The target is a DUF1488 family protein from Sphingomonas psychrotolerans.

Target sequence: MIPHWRPGMPNRLEIDQASVTDNDLTRQVEFTAELDGDEREFAVKYAVLKELSGDEPDEDALELFERFSDEIADICAEAALQRPSASVVIVDENDLE

Starting minibinder sequence: QQQSSSSYKRKLRFLRQQLSALKAARAALRALAAKSGGGSKAIQAQLLSIRYQIRRIRRAMVHVYKREKAQKKKSKKKQQ

In silico complex, binder last:
Amino acid sequence: MIPHWRPGMPNRLEIDQASVTDNDLTRQVEFTAELDGDEREFAVKYAVLKELSGDEPDEDALELFERFSDEIADICAEAALQRPSASVVIVDENDLE
Amino acid sequence: QQQSSSSYKRKLRFLRQQLSALKAARAALRALAAKSGGGSKAIQAQLLSIRYQIRRIRRAMVHVYKREKAQKKKSKKKQQ
């Protein structure tokens, strides 16, 4: 059994759902999240939602974001750990690798 | 709630477990490569193989999602 979150993992991302905003102009979903007690700013590019779902995130980017929230939280936590000094962690399709 | 929804969750959990194992193997190989100044040809080949396997798992997860979405659309239309 390998849960998505387990007591040995120090980097569970807690997304502030009230902060989640679809930005169609920059083609990204923007949000604030807590990682180990620290608040961080994130932007998840539409390309990530497309890679996770196989669907274009036209009018349903927030639905896809919610549907894949476990995968997104994991990817964003890894990205934030790799970029500890970034003021906004911008996550794109290269972070799925 | 449909049993097909529960079936898709179990399949996704299995795929996530495989993905987690591949990420752990990748981390170990990256650490070994860093220790040896960039790693050997064999280590680099294994890292490329893991990249391919991760892409395969993510494509399988997309397939599961699309099947679940198609089933939900079918069930919703049948209710109306």
């Amino acid at each position: 059994m390998i849960p998505h979150w387990r007591p040995g993992m120090p980097n569970r991302l807690e997304i502030d759902q009230a902060s989640v905003t679809d930005n169609d102009l920059t083609r990204q979903v923007e949000f604030t999240a807590e990682l180990d007690g620290d608040e961080r700013e994130f932007a998840v590019k539409y390309a990530v939602l497309k890679e996770l779902s196989g669907d274009e995130p036209d009018e349903d980017a927030l639905e896809l974001f919610e549907r894949f929230s476990d995968e997104i939280a994991d990817i964003c936590a890894e990205a934030a750990l790799q970029r500890p000094s970034a003021s906004v962690v911008i996550v794109d399709e290269n972070d799925l690798e | 709630q449909q049993q097909s929804s529960s079936s898709y969750k179990r399949k996704l959990r299995f795929l996530r477990q495989q993905l987690s194992a591949l990420k752990a193997a990748r981390a170990a190989l990256r650490a070994l490569a860093a220790k040896s100044g960039g790693g050997s040809k064999a280590i680099q080949a294994q890292l490329l193989s893991i990249r391919y396997q991760i892409r395969r798992i993510r494509r399988a997860m997309v397939h599961v999602y699309k099947r679940e979405k198609a089933q939900k659309k079918k069930s919703k239309k049948k209710q109306q």

All structures and effects on binding described here come from computation, not from experiment.

The first design carries K23R/A27I/V62A. In the starting binder, Lys23 forms a salt bridge with target Glu78, Ala27 makes no steady contact, and Val62 rests against target Leu52 and Ser53. With these mutations in place, the target is predicted to be engaged less well than by the starting binder. No reliable pose emerges, though the smaller Ala62 may weaken the packing.

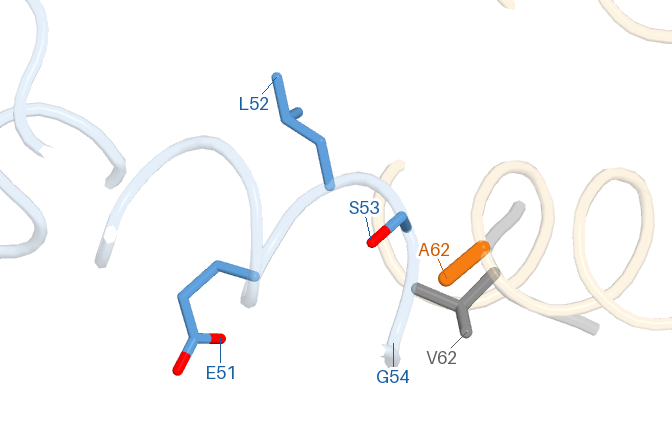
V62A near target Leu52 and Ser53, with the old side chain gray, the new one orange and target residues blue. In every panel, a dashed line is a polar contact in that particular model; the discussion ignores those that don't recur across predictions.

A27I/I54M, also made on the starting binder, replaces the noncontacting Ala27 and Ile54, which grazes target Leu96. Predicted target binding is greatly diminished. The model cannot place this variant with confidence, and the sparse original contacts do not explain the loss.

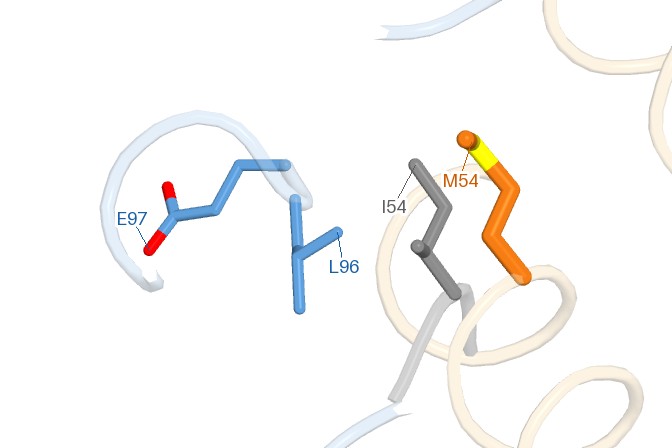
I54M beside target Leu96 and Glu97.

L12F/A28V changes Leu12 in the binder's first helix, which only brushes target Arg67, and Ala28, which has no stable partner. The variant gains considerable predicted affinity and becomes the best design so far. Phe12 lies against target Arg67 and Phe68, while Val28 stays out of contact. Binder Arg16 adds a salt bridge to target Asp74 and a hydrogen bond to the Asp70 backbone, although binder Arg51 loses its bridge to Glu97. The aromatic ring plausibly covers surface that leucine hardly reaches, but neither mutation is tested alone.

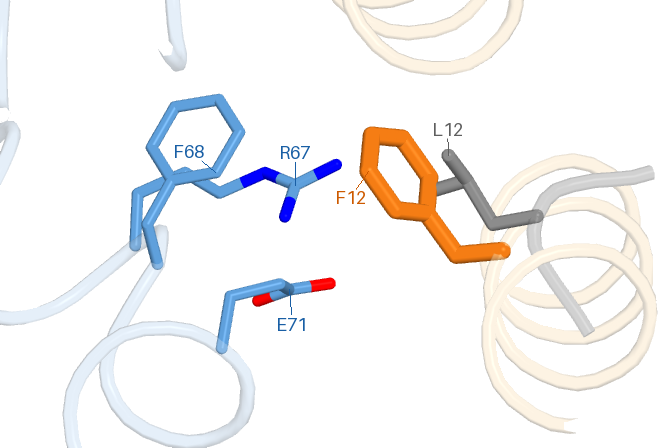
L12F with target Arg67, Phe68 and Glu71.

M61Q/Y65L/E68M alters the second helix, where Met61 contacts target Glu71, Tyr65 lies across target Ser53, Leu64, Arg67 and Phe68, and Glu68 pairs with Arg67. Against the best design so far, it is predicted to make a much poorer binder. Its placement is uncertain. Losing a broad ring and a charge pair together may undermine the grip around target Arg67.

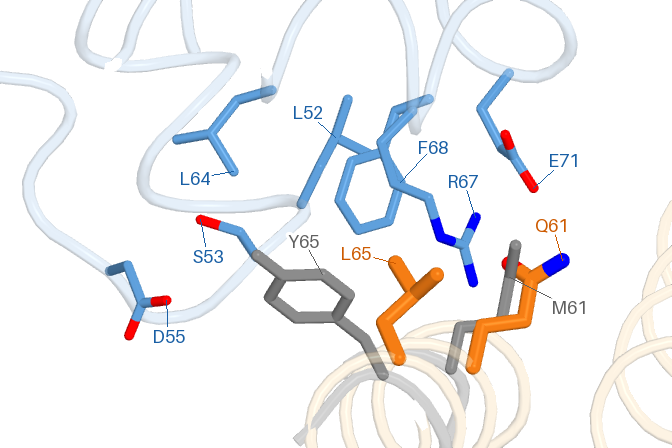
Y65L and M61Q laid onto the earlier design's pose, near target Arg67, Phe68 and Glu71.

F12I/K23M/R26G replaces the binder ring beside target Arg67 and Phe68, along with Lys23 and Arg26, both salt-bridged to target Glu78. The variant is expected to be far less able to bind, and no dependable complex is obtained. Neither methionine nor glycine can pair with a carboxylate, and glycine may also loosen the helix.

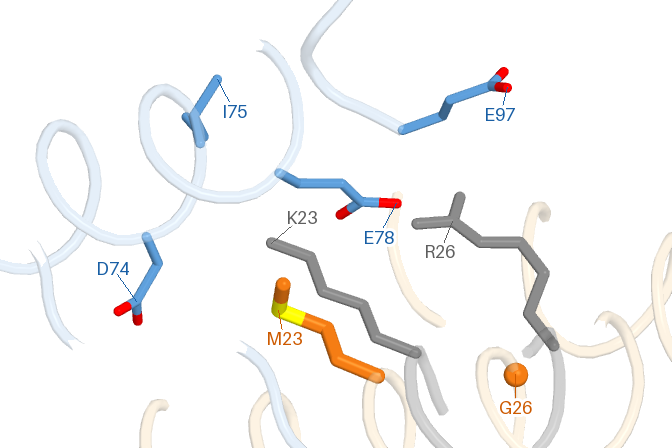
K23M and R26G near target Asp74, Glu78 and Glu97.

F12A/R51D/V62E changes the same ring, together with binder Arg51, marginally in contact with target Glu97, and Val62, which sits against target Ser53. The modelled engagement is much weaker than for the best design so far. The binding mode is unresolved, but alanine removes the aromatic surface, and the new carboxylates may be repelled by an already acidic site.

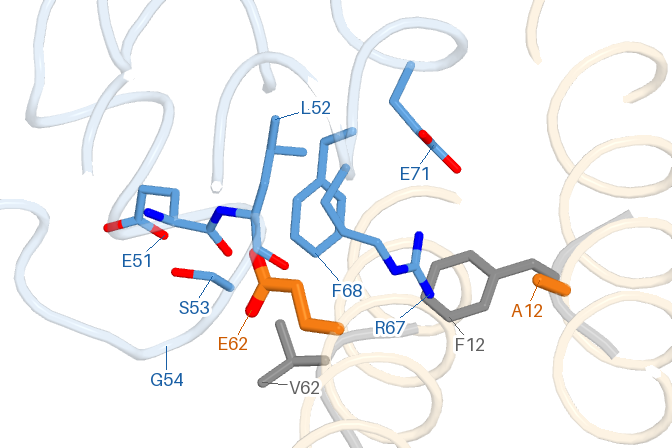
V62E and F12A laid onto the earlier design's pose, near target Leu52, Ser53, Arg67 and Phe68.

K23N/R51H/Y65T affects the binder's Lys23 bridge to target Glu78, the slight contact of Arg51 with Glu97, and the packing of Tyr65 around target Phe68. Computed binding is sharply diminished, with no trustworthy pose. Asparagine lacks the charge of lysine, and threonine is probably too small to cover what tyrosine does.

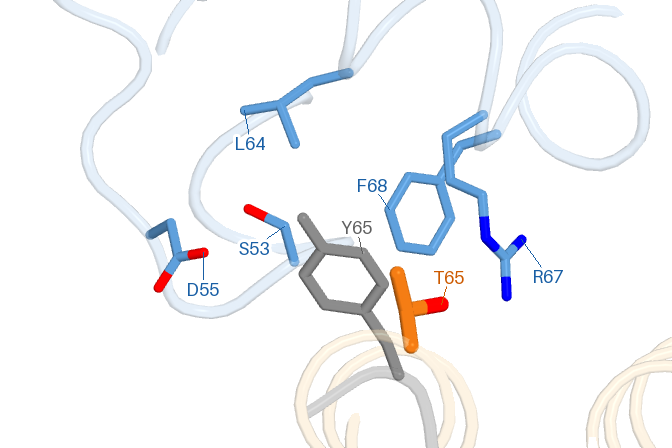
Y65T laid onto the earlier design's pose, near target Ser53, Leu64, Arg67 and Phe68.

F12D/K23E/R26K mutates binder Phe12, which contacts target Arg67 and Phe68, and the Glu78 partners Lys23 and Arg26. The variant loses a great deal of predicted affinity and cannot be positioned reliably. Lys26 conserves a positive charge, but Glu23 would likely repel target Glu78, and Asp12 offers little nonpolar surface.

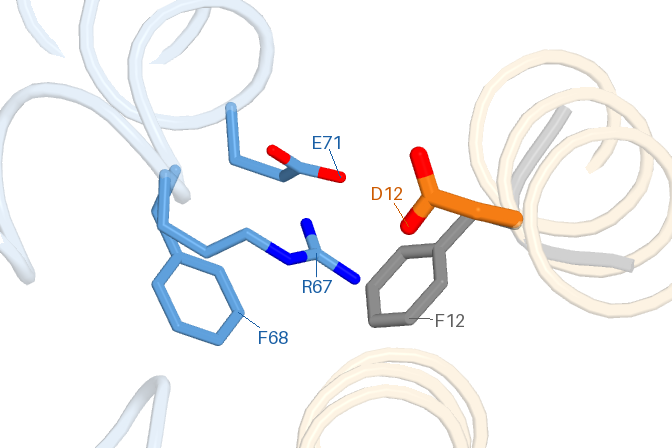
F12D laid onto the earlier design's pose, near target Arg67, Phe68 and Glu71.

S20R/R58I replaces binder Ser20, which skims target Met9, and Arg58, which leans on target Leu96 and hydrogen-bonds to its backbone. Relative to the best design so far, the pair is predicted to leave a far poorer binder. The pose is again in doubt. Isoleucine cannot supply that hydrogen bond, which may contribute to the loss.

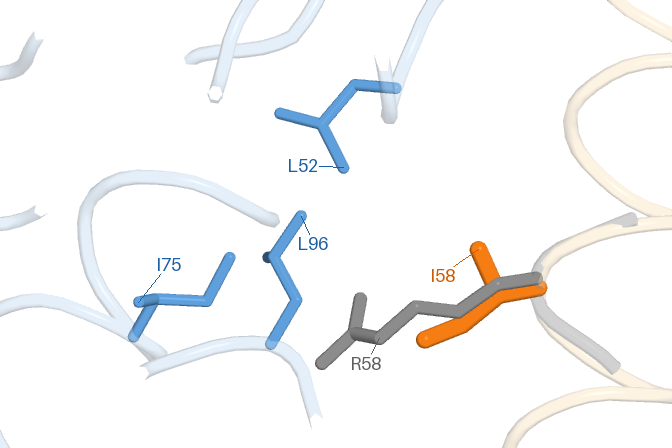
R58I laid onto the earlier design's pose, near target Leu52, Ile75 and Leu96.

I54K/V62L/Y65R changes binder Ile54, at the fringe of target Leu96 and Glu97, Val62, against Ser53, and Tyr65, spread over Ser53, Leu64, Arg67 and Phe68. The variant is expected to be much less able to bind, and the model settles on no clear arrangement. Arg65 would trade an aromatic ring for a positive charge near target Arg67, a likely liability.

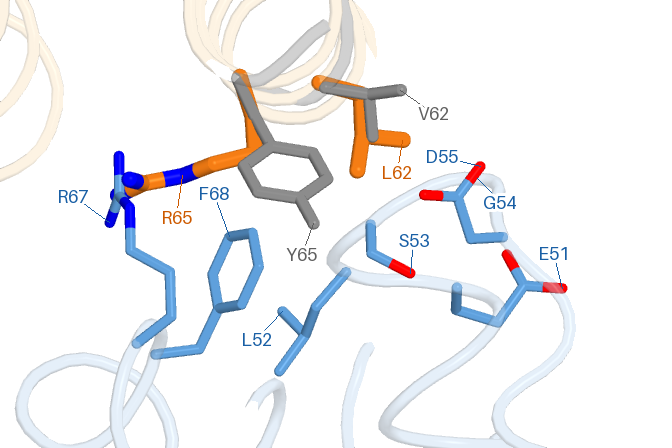
Y65R and V62L laid onto the earlier design's pose, near target Leu52, Ser53, Arg67 and Phe68.

In R16T/E68W/K69R, the original binder residues all form salt bridges: Arg16 with target Glu71 and Asp74, Glu68 with Arg67, and Lys69 with Asp55. With these mutations, predicted engagement falls far below that of the best design so far. No convincing pose results. Only position 69 keeps its charge, so lost ion pairs are a plausible cause.

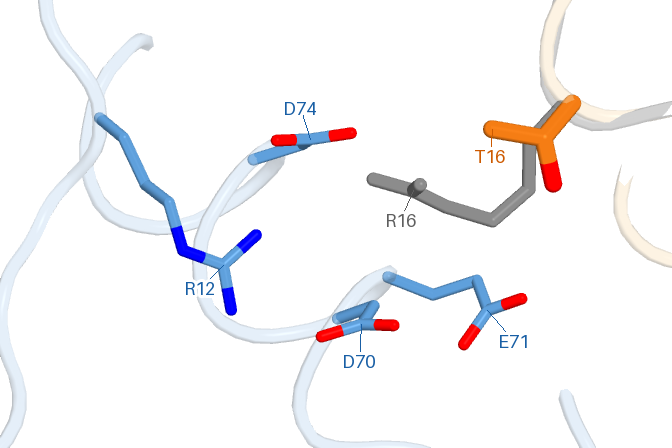
R16T laid onto the earlier design's pose, near target Asp70, Glu71 and Asp74.

S20R/K23R/K66Q replaces binder Ser20, faintly touching target Met9, Lys23, paired with Glu78, and Lys66, which bonds to the Gly54 backbone and pairs with Asp55. Predicted binding is enhanced, and this becomes the best design so far. Arg20 forms a salt bridge with target Asp74 despite the nearby target Arg12, and Arg23 keeps the Glu78 bridge. Gln66 hydrogen-bonds to target Asp55 and the Ser53 backbone. Binder Arg16 exchanges Asp74 for Asp70 as a partner, and Phe12 reaches target Glu71. The gain may reflect fuller pairing along the target's acidic helix, though no mutation is isolated.

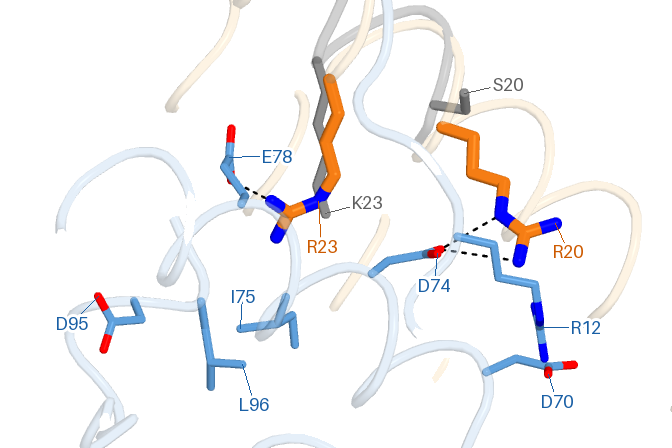
K23R and S20R near target Arg12, Asp74 and Glu78.

R16Y/R51K/Y65V changes binder Arg16, now bridging to target Asp70 and Glu71, Arg51, against Glu97, and Tyr65, against Ser53, Arg67 and Phe68. The variant loses substantial computed affinity. Tyr16 hydrogen-bonds to target Asp74 and the backbone of Asp70 and Glu71, Lys51 has no steady partner, and Val65 retains Ser53 and Phe68 but misses Arg67. Binder Arg23 shifts from Glu78 to Glu71, which Phe12 and Met61 no longer touch. The new hydrogen bonds apparently cannot offset the lost charge pairs and packing.

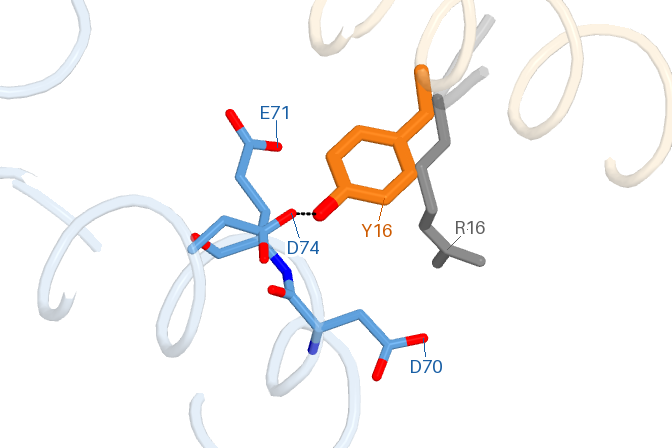
R16Y with target Asp70, Glu71 and Asp74.

R16H/R20K/R23Y replaces the binder arginines paired with target Asp70 and Glu71, Asp74, and Glu78, respectively. Against the best design so far, it is predicted to be a much poorer binder. His16 contacts Asp70 and Glu71 and hydrogen-bonds to Asp74, Lys20 scarcely reaches Asp74, and Tyr23 grazes target Ile75 and Leu96. None retains a salt bridge, which probably accounts for the drop.

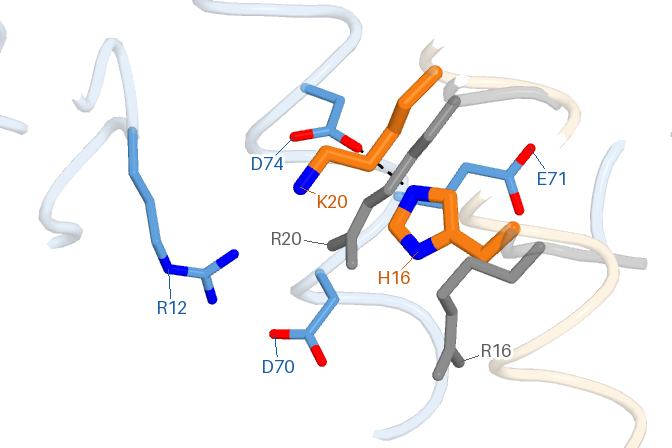
R16H and R20K near target Asp70, Glu71 and Asp74.

R23N/R26L/Q66R mutates binder Arg23 and Arg26, both paired with target Glu78, the latter also bonded to the Glu97 backbone, and Gln66, bonded to Ser53 and Asp55. The variant is expected to be less able to bind. Asn23 hydrogen-bonds to target Asp74 and Leu26 loses contact, while Arg66 bridges to Asp55 and bonds to the Gly54 backbone. The pairing gained at Asp55 seems insufficient to replace that lost at Glu78.

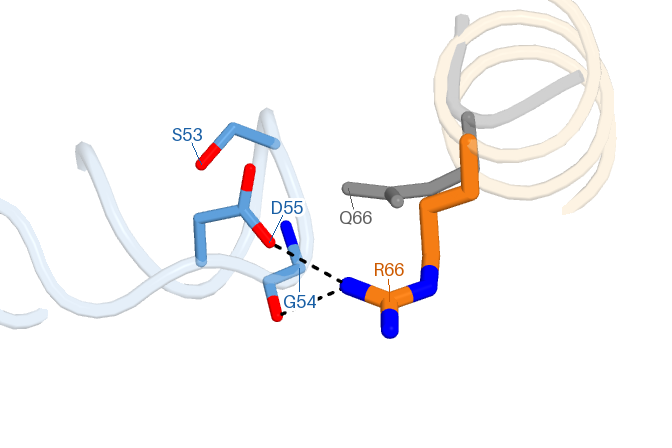
Q66R with target Ser53, Gly54 and Asp55.

A27I/R51Q/I54M changes binder Ala27, still without a partner, Arg51, resting on target Glu97, and Ile54, just touching Leu96. In the model, the target is engaged better than by the best design so far, and all these mutations are carried forward. Ile27 packs against target Glu78 and Leu81, Gln51 keeps the Glu97 contact, and Met54 makes no lasting contact. Binder Arg23 also settles against Asp74 and Glu78, and Arg58 against Leu52. Added nonpolar packing may help, but A27I/I54M fared much worse on the starting binder, so any benefit appears to depend on Gln51 or the earlier mutations.

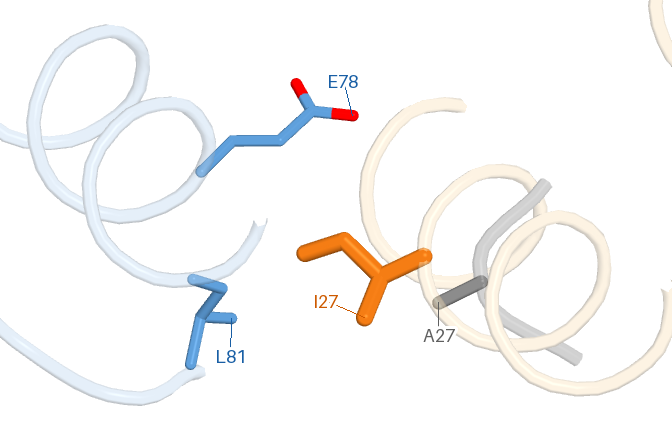
A27I with target Glu78 and Leu81.

R30H/R58I/V62A replaces binder Arg30, paired with target Glu78, Arg58, which contacts Leu52 and Leu96 and bonds to the Leu96 backbone, and Val62, against Leu52. Predicted binding is diminished, and the variant is not kept. His30 merely brushes target Gln82, Ile58 retains only its packing with Leu96, and Ala62 contacts Ser53 instead of Leu52. The shorter side chains give up a salt bridge, a hydrogen bond and their cover of Leu52, any of which could matter.

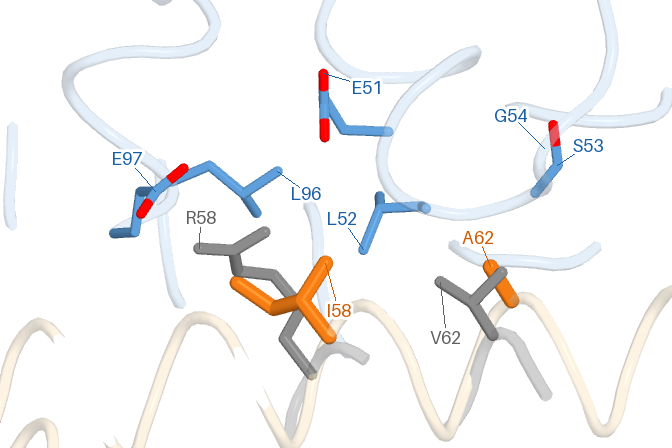
R58I and V62A near target Leu52, Ser53 and Leu96.

The best design overall carries L12F/S20R/K23R/A27I/A28V/R51Q/I54M/K66Q. It is predicted to bind far better than the starting binder, with a confidently modelled interface.

Final sequence: QQQSSSSYKRKFRFLRQQLRALRAARIVLRALAAKSGGGSKAIQAQLLSIQYQMRRIRRAMVHVYQREKAQKKKSKKKQQ

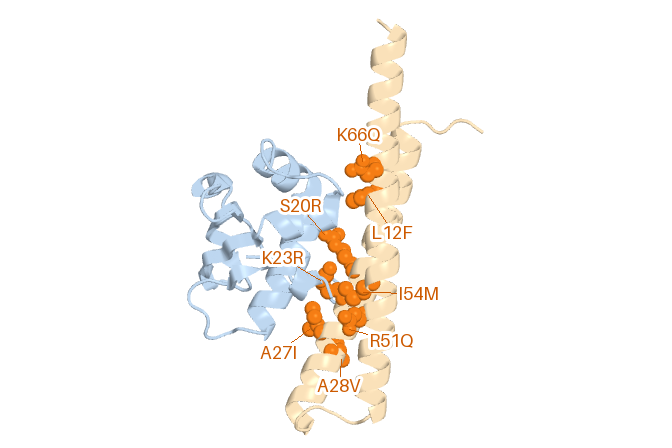
The final complex, with the target pale blue, the binder pale orange and side chains that differ from the start as orange spheres.

The predictions favor a binder that combines long basic side chains with aromatic packing. On its first helix, arginines at 16, 20, 23, 26 and 30 meet target Asp70, Glu71, Asp74 and Glu78, and Ile27 extends the contact to Leu81. Binder Phe12 and Tyr65 both cover target Arg67 and Phe68. On the second helix, Arg58 bonds to the target Leu96 backbone and joins Val62 against Leu52, Met61 contacts Glu71, and Gln66 and Lys69 supply polar and basic partners for Asp55.

The predictions disfavor nonaromatic residues at binder positions 12 and 65, loss of positive charge at 16, 23 or 26, carboxylates facing the acidic surface, and shortening of Arg58 or Val62. Because every design combines mutations, these preferences are inferred from groups of changes rather than established for single positions.